The target was an XRE family transcriptional regulator from Ruminococcus.

Target sequence: MYRNLEAELSRYGIARKDIAAVLGLNVNTVSEKLSNPDRLKLKEAQTIRRTFFPKLTMEYLFDDGELSGKYQREA

Starting minibinder sequence: GPSRAEIRRRKAAATRALARALAEIEPEQATFRQIRRIIYDVLFRHGVLDPVTVDRGLEAVHERFQQPGRPEGERAQILADAMQ

Folding the sequences together gives this model.
Amino acid sequence: MYRNLEAELSRYGIARKDIAAVLGLNVNTVSEKLSNPDRLKLKEAQTIRRTFFPKLTMEYLFDDGELSGKYQREA
Amino acid sequence: GPSRAEIRRRKAAATRALARALAEIEPEQATFRQIRRIIYDVLFRHGVLDPVTVDRGLEAVHERFQQPGRPEGERAQILADAMQ
């Protein structure tokens, strides 16, 4: 789950149909990709960012919690 | 901590390792999770893992993937330039 992306989409009233239009996909496909981190392509994520949130970073928008715990700061 | 020169050397080495890891990935099929995992692993192993460098890496890989028709070695150089 991309918690920050969902928060920003809600804040600015961006619907999954808006994302579907930009990506050239149907809404159900977009819903699956946003619910399943293994289904979202790098190109799709970047298109979402560049279209709707050009001032936000990919790391922020698509943080899914998977890797931050795994790579805890350990110098 | 490491000097700014040492950090630059580590980032250059990490960039070369990232280029090698990406060489077998089909750009149109690469998932966000796959690329993020590679970036985290490479940056961690080279001692330069931090949120800013991760974000720069994601941008750099995306820019590299937008160079269709270029040989893989030239796309690796584009990655290196974008990481700078």
């Amino acid at each position: 789950m991309y918690r920050n992306l969902e928060a920003e989409l809600s804040r600015y009233g961006i619907a999954r149909k808006d994302i579907a239009a930009v990506l050239g996909l149907n809404v159900n496909t977009v819903s699956e990709k946003l619910s399943n981190p293994d289904r979202l392509k790098l190109k799709e994520a970047q298109t979402i960012r560049r279209t709707f949130f050009p001032k936000l970073t990919m790391e922020y928008l698509f943080d899914d919690g998977e890797l931050s715990g795994k790579y805890q700061r350990e110098a | 901590g490491p000097s700014r020169a040492e950090i630059r050397r580590r980032k250059a080495a990490a960039t070369r390792a990232l280029a090698r890891a990406l060489a077998e990935i089909e750009p149109e099929q690469a998932t966000f999770r796959q690329i993020r995992r590679i970036i985290y692993d490479v940056l961690f192993r080279h001692g330069v893992l931090d949120p800013v460098t991760v974000d720069r890496g994601l941008e750099a890989v995306h820019e590299r993937f937008q160079q269709p028709g270029r040989p893989e070695g030239e796309r690796a150089q584009i990655l290196a330039d974008a990481m700078q």

All structures and binding outcomes here were predicted in silico by a model, and none was measured.

## Variant 1: V61A

V61A, in binder helix 3, was predicted to impair binding. Valine had packed against target L42, which alanine scarcely reached, and binder Y40 also lost its packing on target E59. Removing two methyl groups probably left the hydrophobic leucine less well covered. The starting design remained the parent.

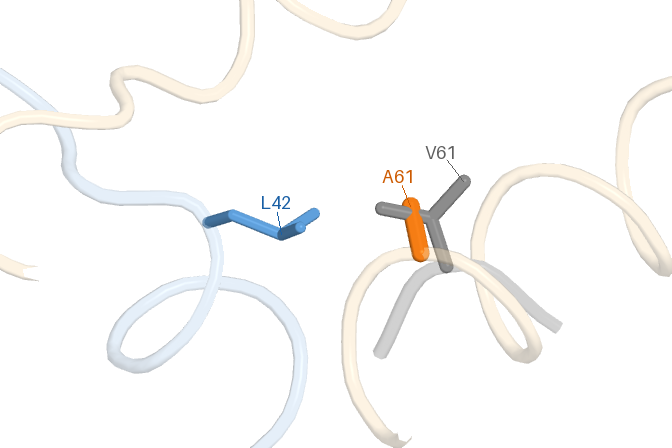
V61A beside target L42, with the old side chain in gray, the new one in orange and the target residue in blue. The close-ups each come from a single predicted structure, whose polar contacts are dashed; the text goes by what most predictions agree on, which may be fewer bonds.

## Variant 2: V61A and F65L

Combining V61A with F65L, one turn further along helix 3, underperformed the parent in silico. Both original side chains had rested on target L42, and both smaller replacements only grazed it. Binder H62 gained contact with that leucine, while binder V54 lost contact with target E59. Since V61A was unfavorable alone, the contribution of F65L was unclear. Neither was kept.

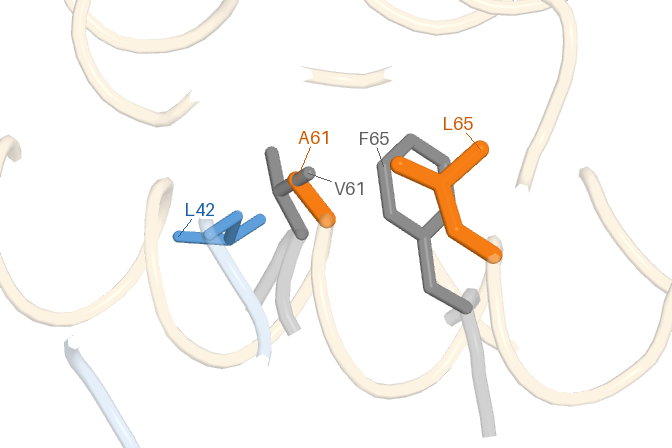
V61A and F65L, shown with target L42.

## Variant 3: F44W

F44W, in binder helix 2, left predicted binding about the same. Tryptophan lay against target Y71 as phenylalanine had, so the larger ring apparently added nothing useful to this aromatic contact. The parent kept F44.

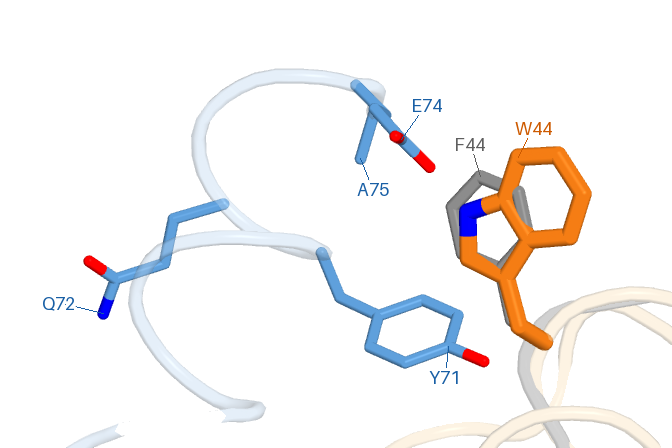
F44W, shown with target Y71, Q72, E74 and A75.

## Variant 4: R37D

The helix 2 charge reversal R37D was computed to be roughly neutral. Arginine had formed a salt bridge with target E66, whereas aspartate only brushed target L67 and Y71. Losses elsewhere included the bridge from binder E59 to target R50. The tie suggested that both bridges were dispensable, and the parent was unchanged.

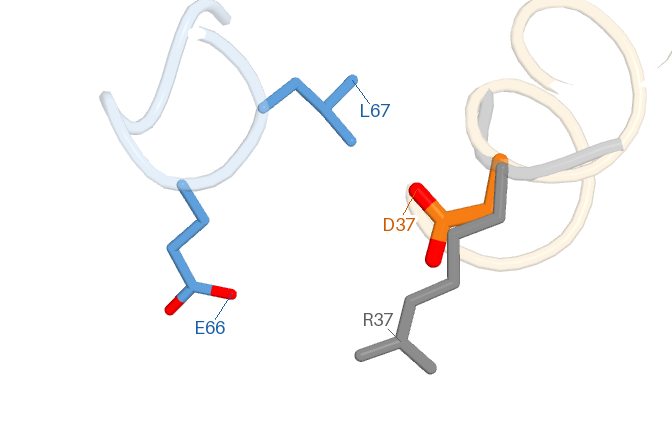
R37D, shown with target E66 and L67.

## Variant 5: R37I

At the same position, R37I was inferior by the score and was dropped. Isoleucine exchanged the bridge to target E66 for packing on target L67. Aspartate had lost that bridge without penalty, so the cause may have lain in the binder loop before helix 2. There, E28 lost its salt bridge to target K43, and A30 its backbone hydrogen bond to target L42.

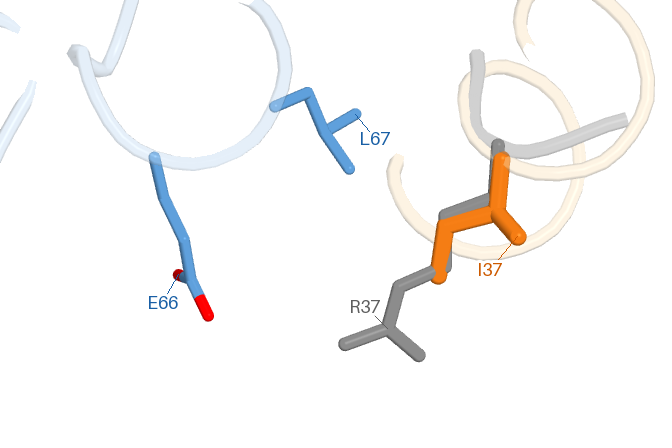
R37I, shown with target E66 and L67.

## Variant 6: D55E

D55E, in binder helix 3, was predicted to improve binding. Aspartate had packed against target T57 and hydrogen-bonded to the backbone of target M58. Glutamate preserved both contacts, adding packing on M58 and a hydrogen bond to the backbone of target E59. Its extra methylene plausibly brought the carboxylate within better reach of the start of that target helix, where backbone amides typically lack partners. This variant became the parent.

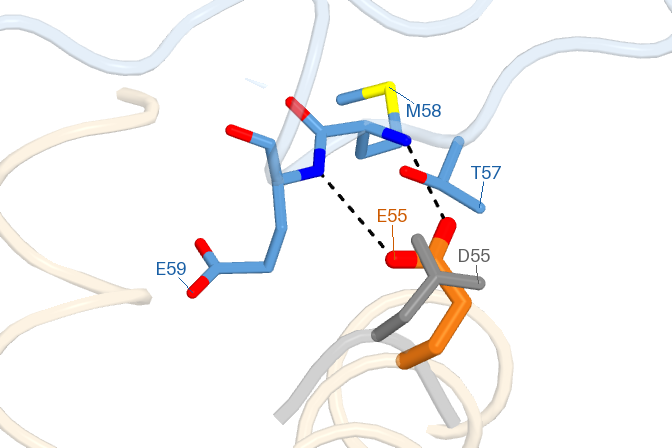
D55E, shown with target T57, M58 and E59.

## Variant 7: T31I and E55K

The loop substitution T31I, paired with E55K in helix 3, roughly matched the parent in silico. Threonine had made only glancing contacts, while isoleucine packed against target D38, R39 and K41. Lysine gave up the hydrogen bonds to the target backbone but lay against target T57 and E59, bonding to the latter through its own backbone. Binder Y40 lost its hold on target E59. Gains and losses may have canceled, but neither substitution was tested alone, and neither was kept.

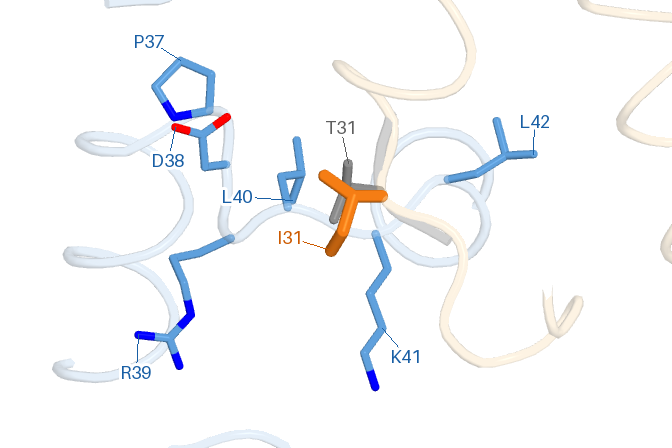
T31I, shown with target P37, D38, R39, L40, K41 and L42.

## Variant 8: F32Q and E55D

F32Q in helix 2, together with the reversion E55D, made little difference to the score. Phenylalanine had sat among target L42, A45, M58 and F62. Glutamine retained packing on A45 and F62 and the backbone bond to target L40, adding hydrogen bonds to target Y2 and the F62 backbone. Aspartate this time reached the backbones of both target M58 and E59. The new polar contacts may have offset the lost hydrophobic packing. The parent kept F32 and E55.

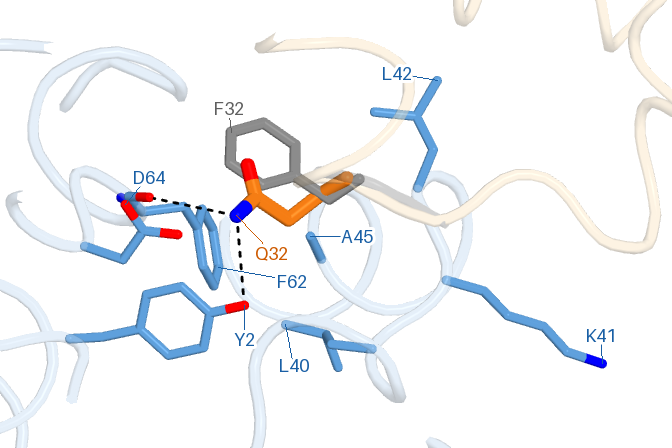
F32Q, shown with target Y2, L40, K41, L42, A45, F62 and D64.

## Variant 9: L49A

L49A, in the loop between binder helices 2 and 3, was computed to be unfavorable. Leucine had packed against target Y71, whereas alanine merely skimmed target E74. The lost nonpolar contact with the tyrosine ring was the likely cost, and L49 was retained.

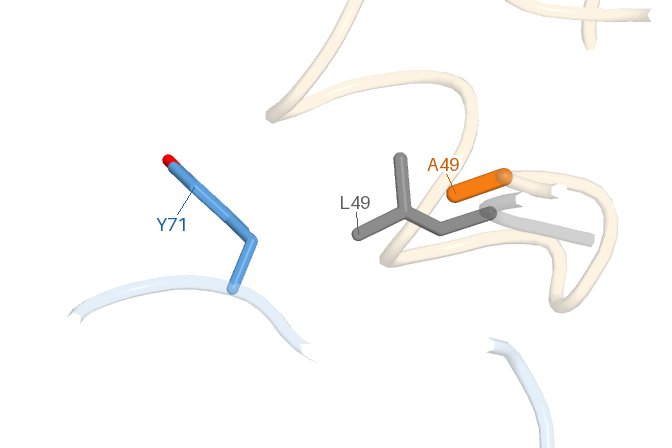
L49A, shown with target Y71.

## Variant 10: E55R

E55R in helix 3 underperformed in silico and was discarded. Arginine hardly touched target E59 and lost glutamate's packing and backbone hydrogen bonds across target T57 to E59. Further along the helix, binder E59 let go of target Q46 and R50, and binder V61 of target L42. A guanidinium cannot accept hydrogen bonds from backbone amides, but charge alone was a doubtful explanation, since lysine had been tolerated alongside T31I.

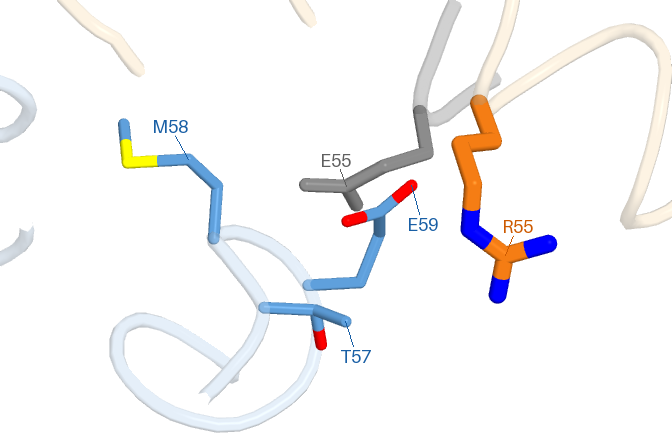
E55R, shown with target T57, M58 and E59.

## Variant 11: E55F

The aromatic substitution E55F was predicted to impair binding. Phenylalanine still packed against target T57 but made no hydrogen bonds to the backbone of target M58 or E59. Binder V61 and H62 also lost packing on target L42 and K43, respectively. As with arginine, a bulky residue here seemed to unsettle helix 3 as well as remove the local bonds. E55 stayed.

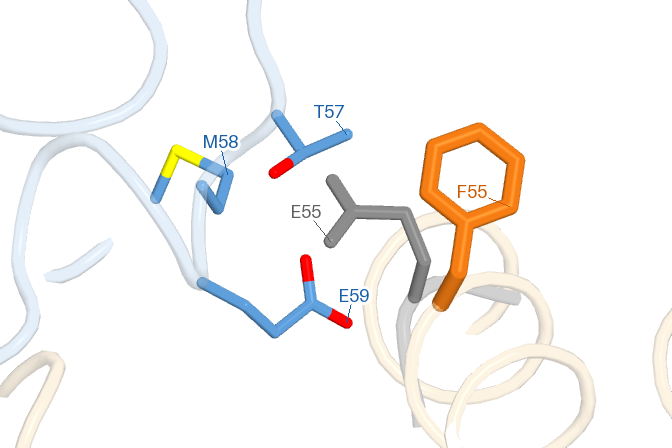
E55F, shown with target T57, M58 and E59.

## Variant 12: F44V

By the score, F44V in helix 2 was about level with the parent. Phenylalanine had contacted target Y71 and R73 in this parent, and valine retained only Y71. Together with F44W, this suggested that side-chain size mattered little at binder position 44. The substitution was not carried forward.

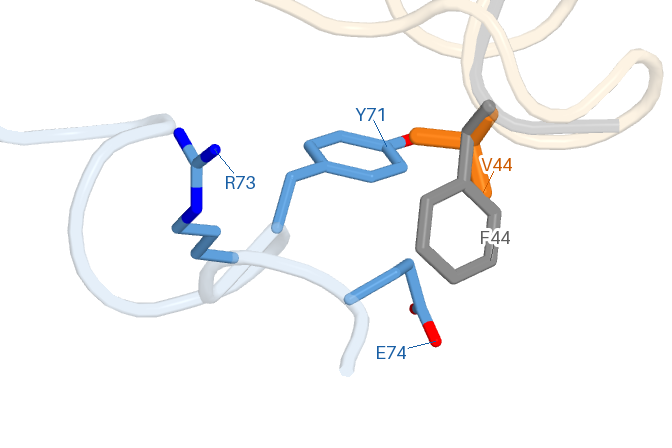
F44V, shown with target Y71, R73 and E74.

## Variant 13: Y40F

Y40F, in helix 2, was computed to have little effect. Removing the hydroxyl eliminated a hydrogen bond to target E59, while the ring stayed against target E59, L67 and Y71. That bond apparently contributed little, and the parent was unchanged.

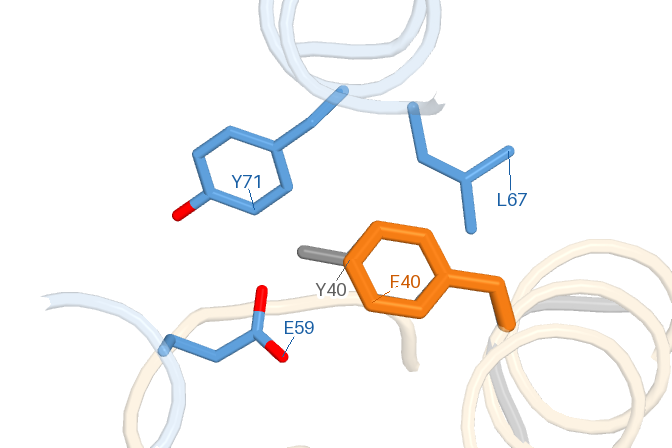
Y40F, shown with target E59, L67 and Y71.

## Variant 14: R33Y

R33Y, early in helix 2, was inferior to the parent by the score. Arginine had formed salt bridges with target D38, D64 and E66. Tyrosine lost them all, packing only against target P37 and L67. Binder A30 and I35 also lost their contacts with target L42, and binder E28 its bridge to target K43. A neutral ring probably suited this acidic cluster poorly, and R33 was kept.

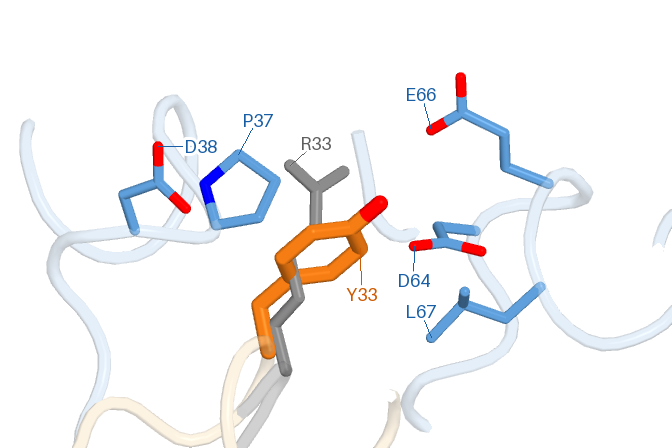
R33Y, shown with target P37, D38, D64, E66 and L67.

## Variant 15: Y40R

Y40R, in helix 2, outperformed the parent in silico. Arginine replaced tyrosine's hydrogen bond to target E59 with a salt bridge and still packed against target L67, though no longer against Y71. Given the tie for Y40F, the added charge was the likely benefit. It may also have eased repulsion between binder E55 and target E59, which now lay close together. This variant became the parent.

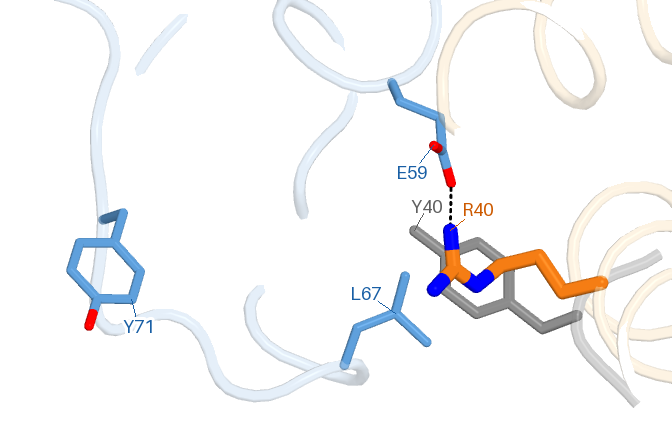
Y40R, shown with target E59, L67 and Y71.

## Variant 16: R64A and F65Y

R64A and F65Y, both in helix 3, were together computed to be favorable and were carried forward. Position 64 had no persistent target contact before or after, and tyrosine gave up phenylalanine's packing on target L42. Elsewhere, binder Q29, T31 and H62 gained contacts with target K41, D38 and L42, respectively. Binder E28 lost target K41 and K43, and binder E59 lost target Q46. These contacts did not clearly explain the gain, and neither substitution could be credited alone.

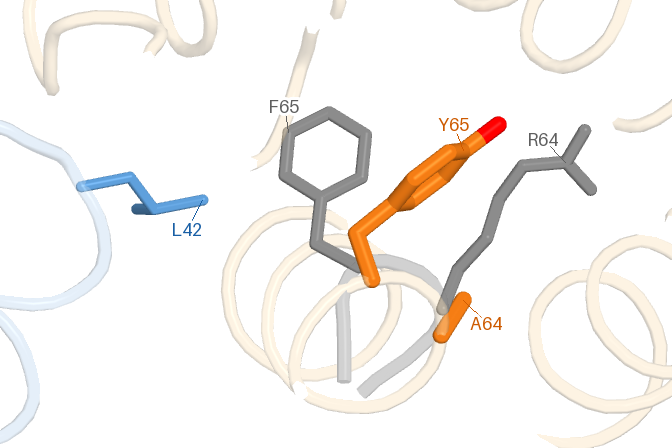
R64A and F65Y, shown with target L42.

## Final design and target preferences

The best design carried Y40R, D55E, R64A and F65Y. It was far superior to the start by the score, and its interface was predicted with confidence.

Final sequence: GPSRAEIRRRKAAATRALARALAEIEPEQATFRQIRRIIRDVLFRHGVLDPVTVERGLEAVHEAYQQPGRPEGERAQILADAMQ

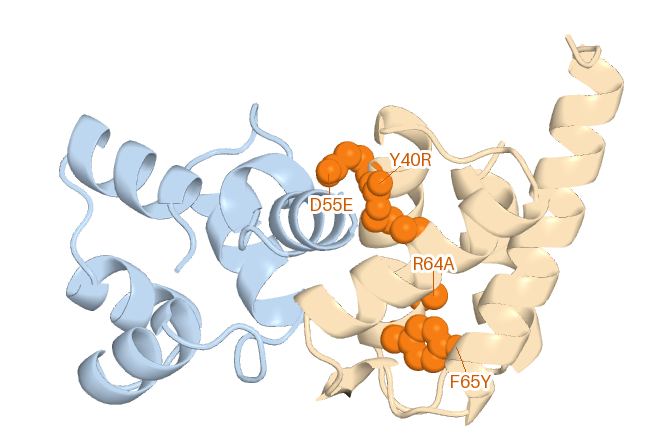
The whole final complex, with the target in pale blue, the binder in pale orange and side chains that differ from the start as orange spheres.

The predictions favored positive charge on binder helix 2, with R33 facing the target's D38, D64 and E66 cluster and R40 paired with target E59. On helix 3 they favored glutamate at position 55, hydrogen-bonded to the backbone of target M58 and E59.

The favored design also covered the target's hydrophobic patch: binder F32, I35, V61 and H62 surrounded target L42, and binder F32 and L58 met target M58. Binder A30 and F32 made backbone-to-backbone bonds with target L42 and L40. Leucine was preferred to alanine at binder position 49, although its contact with target Y71 was absent from the final interface.

The predictions argued against alanine at binder position 61, tyrosine at 33, isoleucine at 37, and arginine or phenylalanine at 55. They tolerated aspartate at 37 and tryptophan or valine at 44, while glutamine at 32 and lysine at 55 were tested only in pairs, each of which tied with its parent.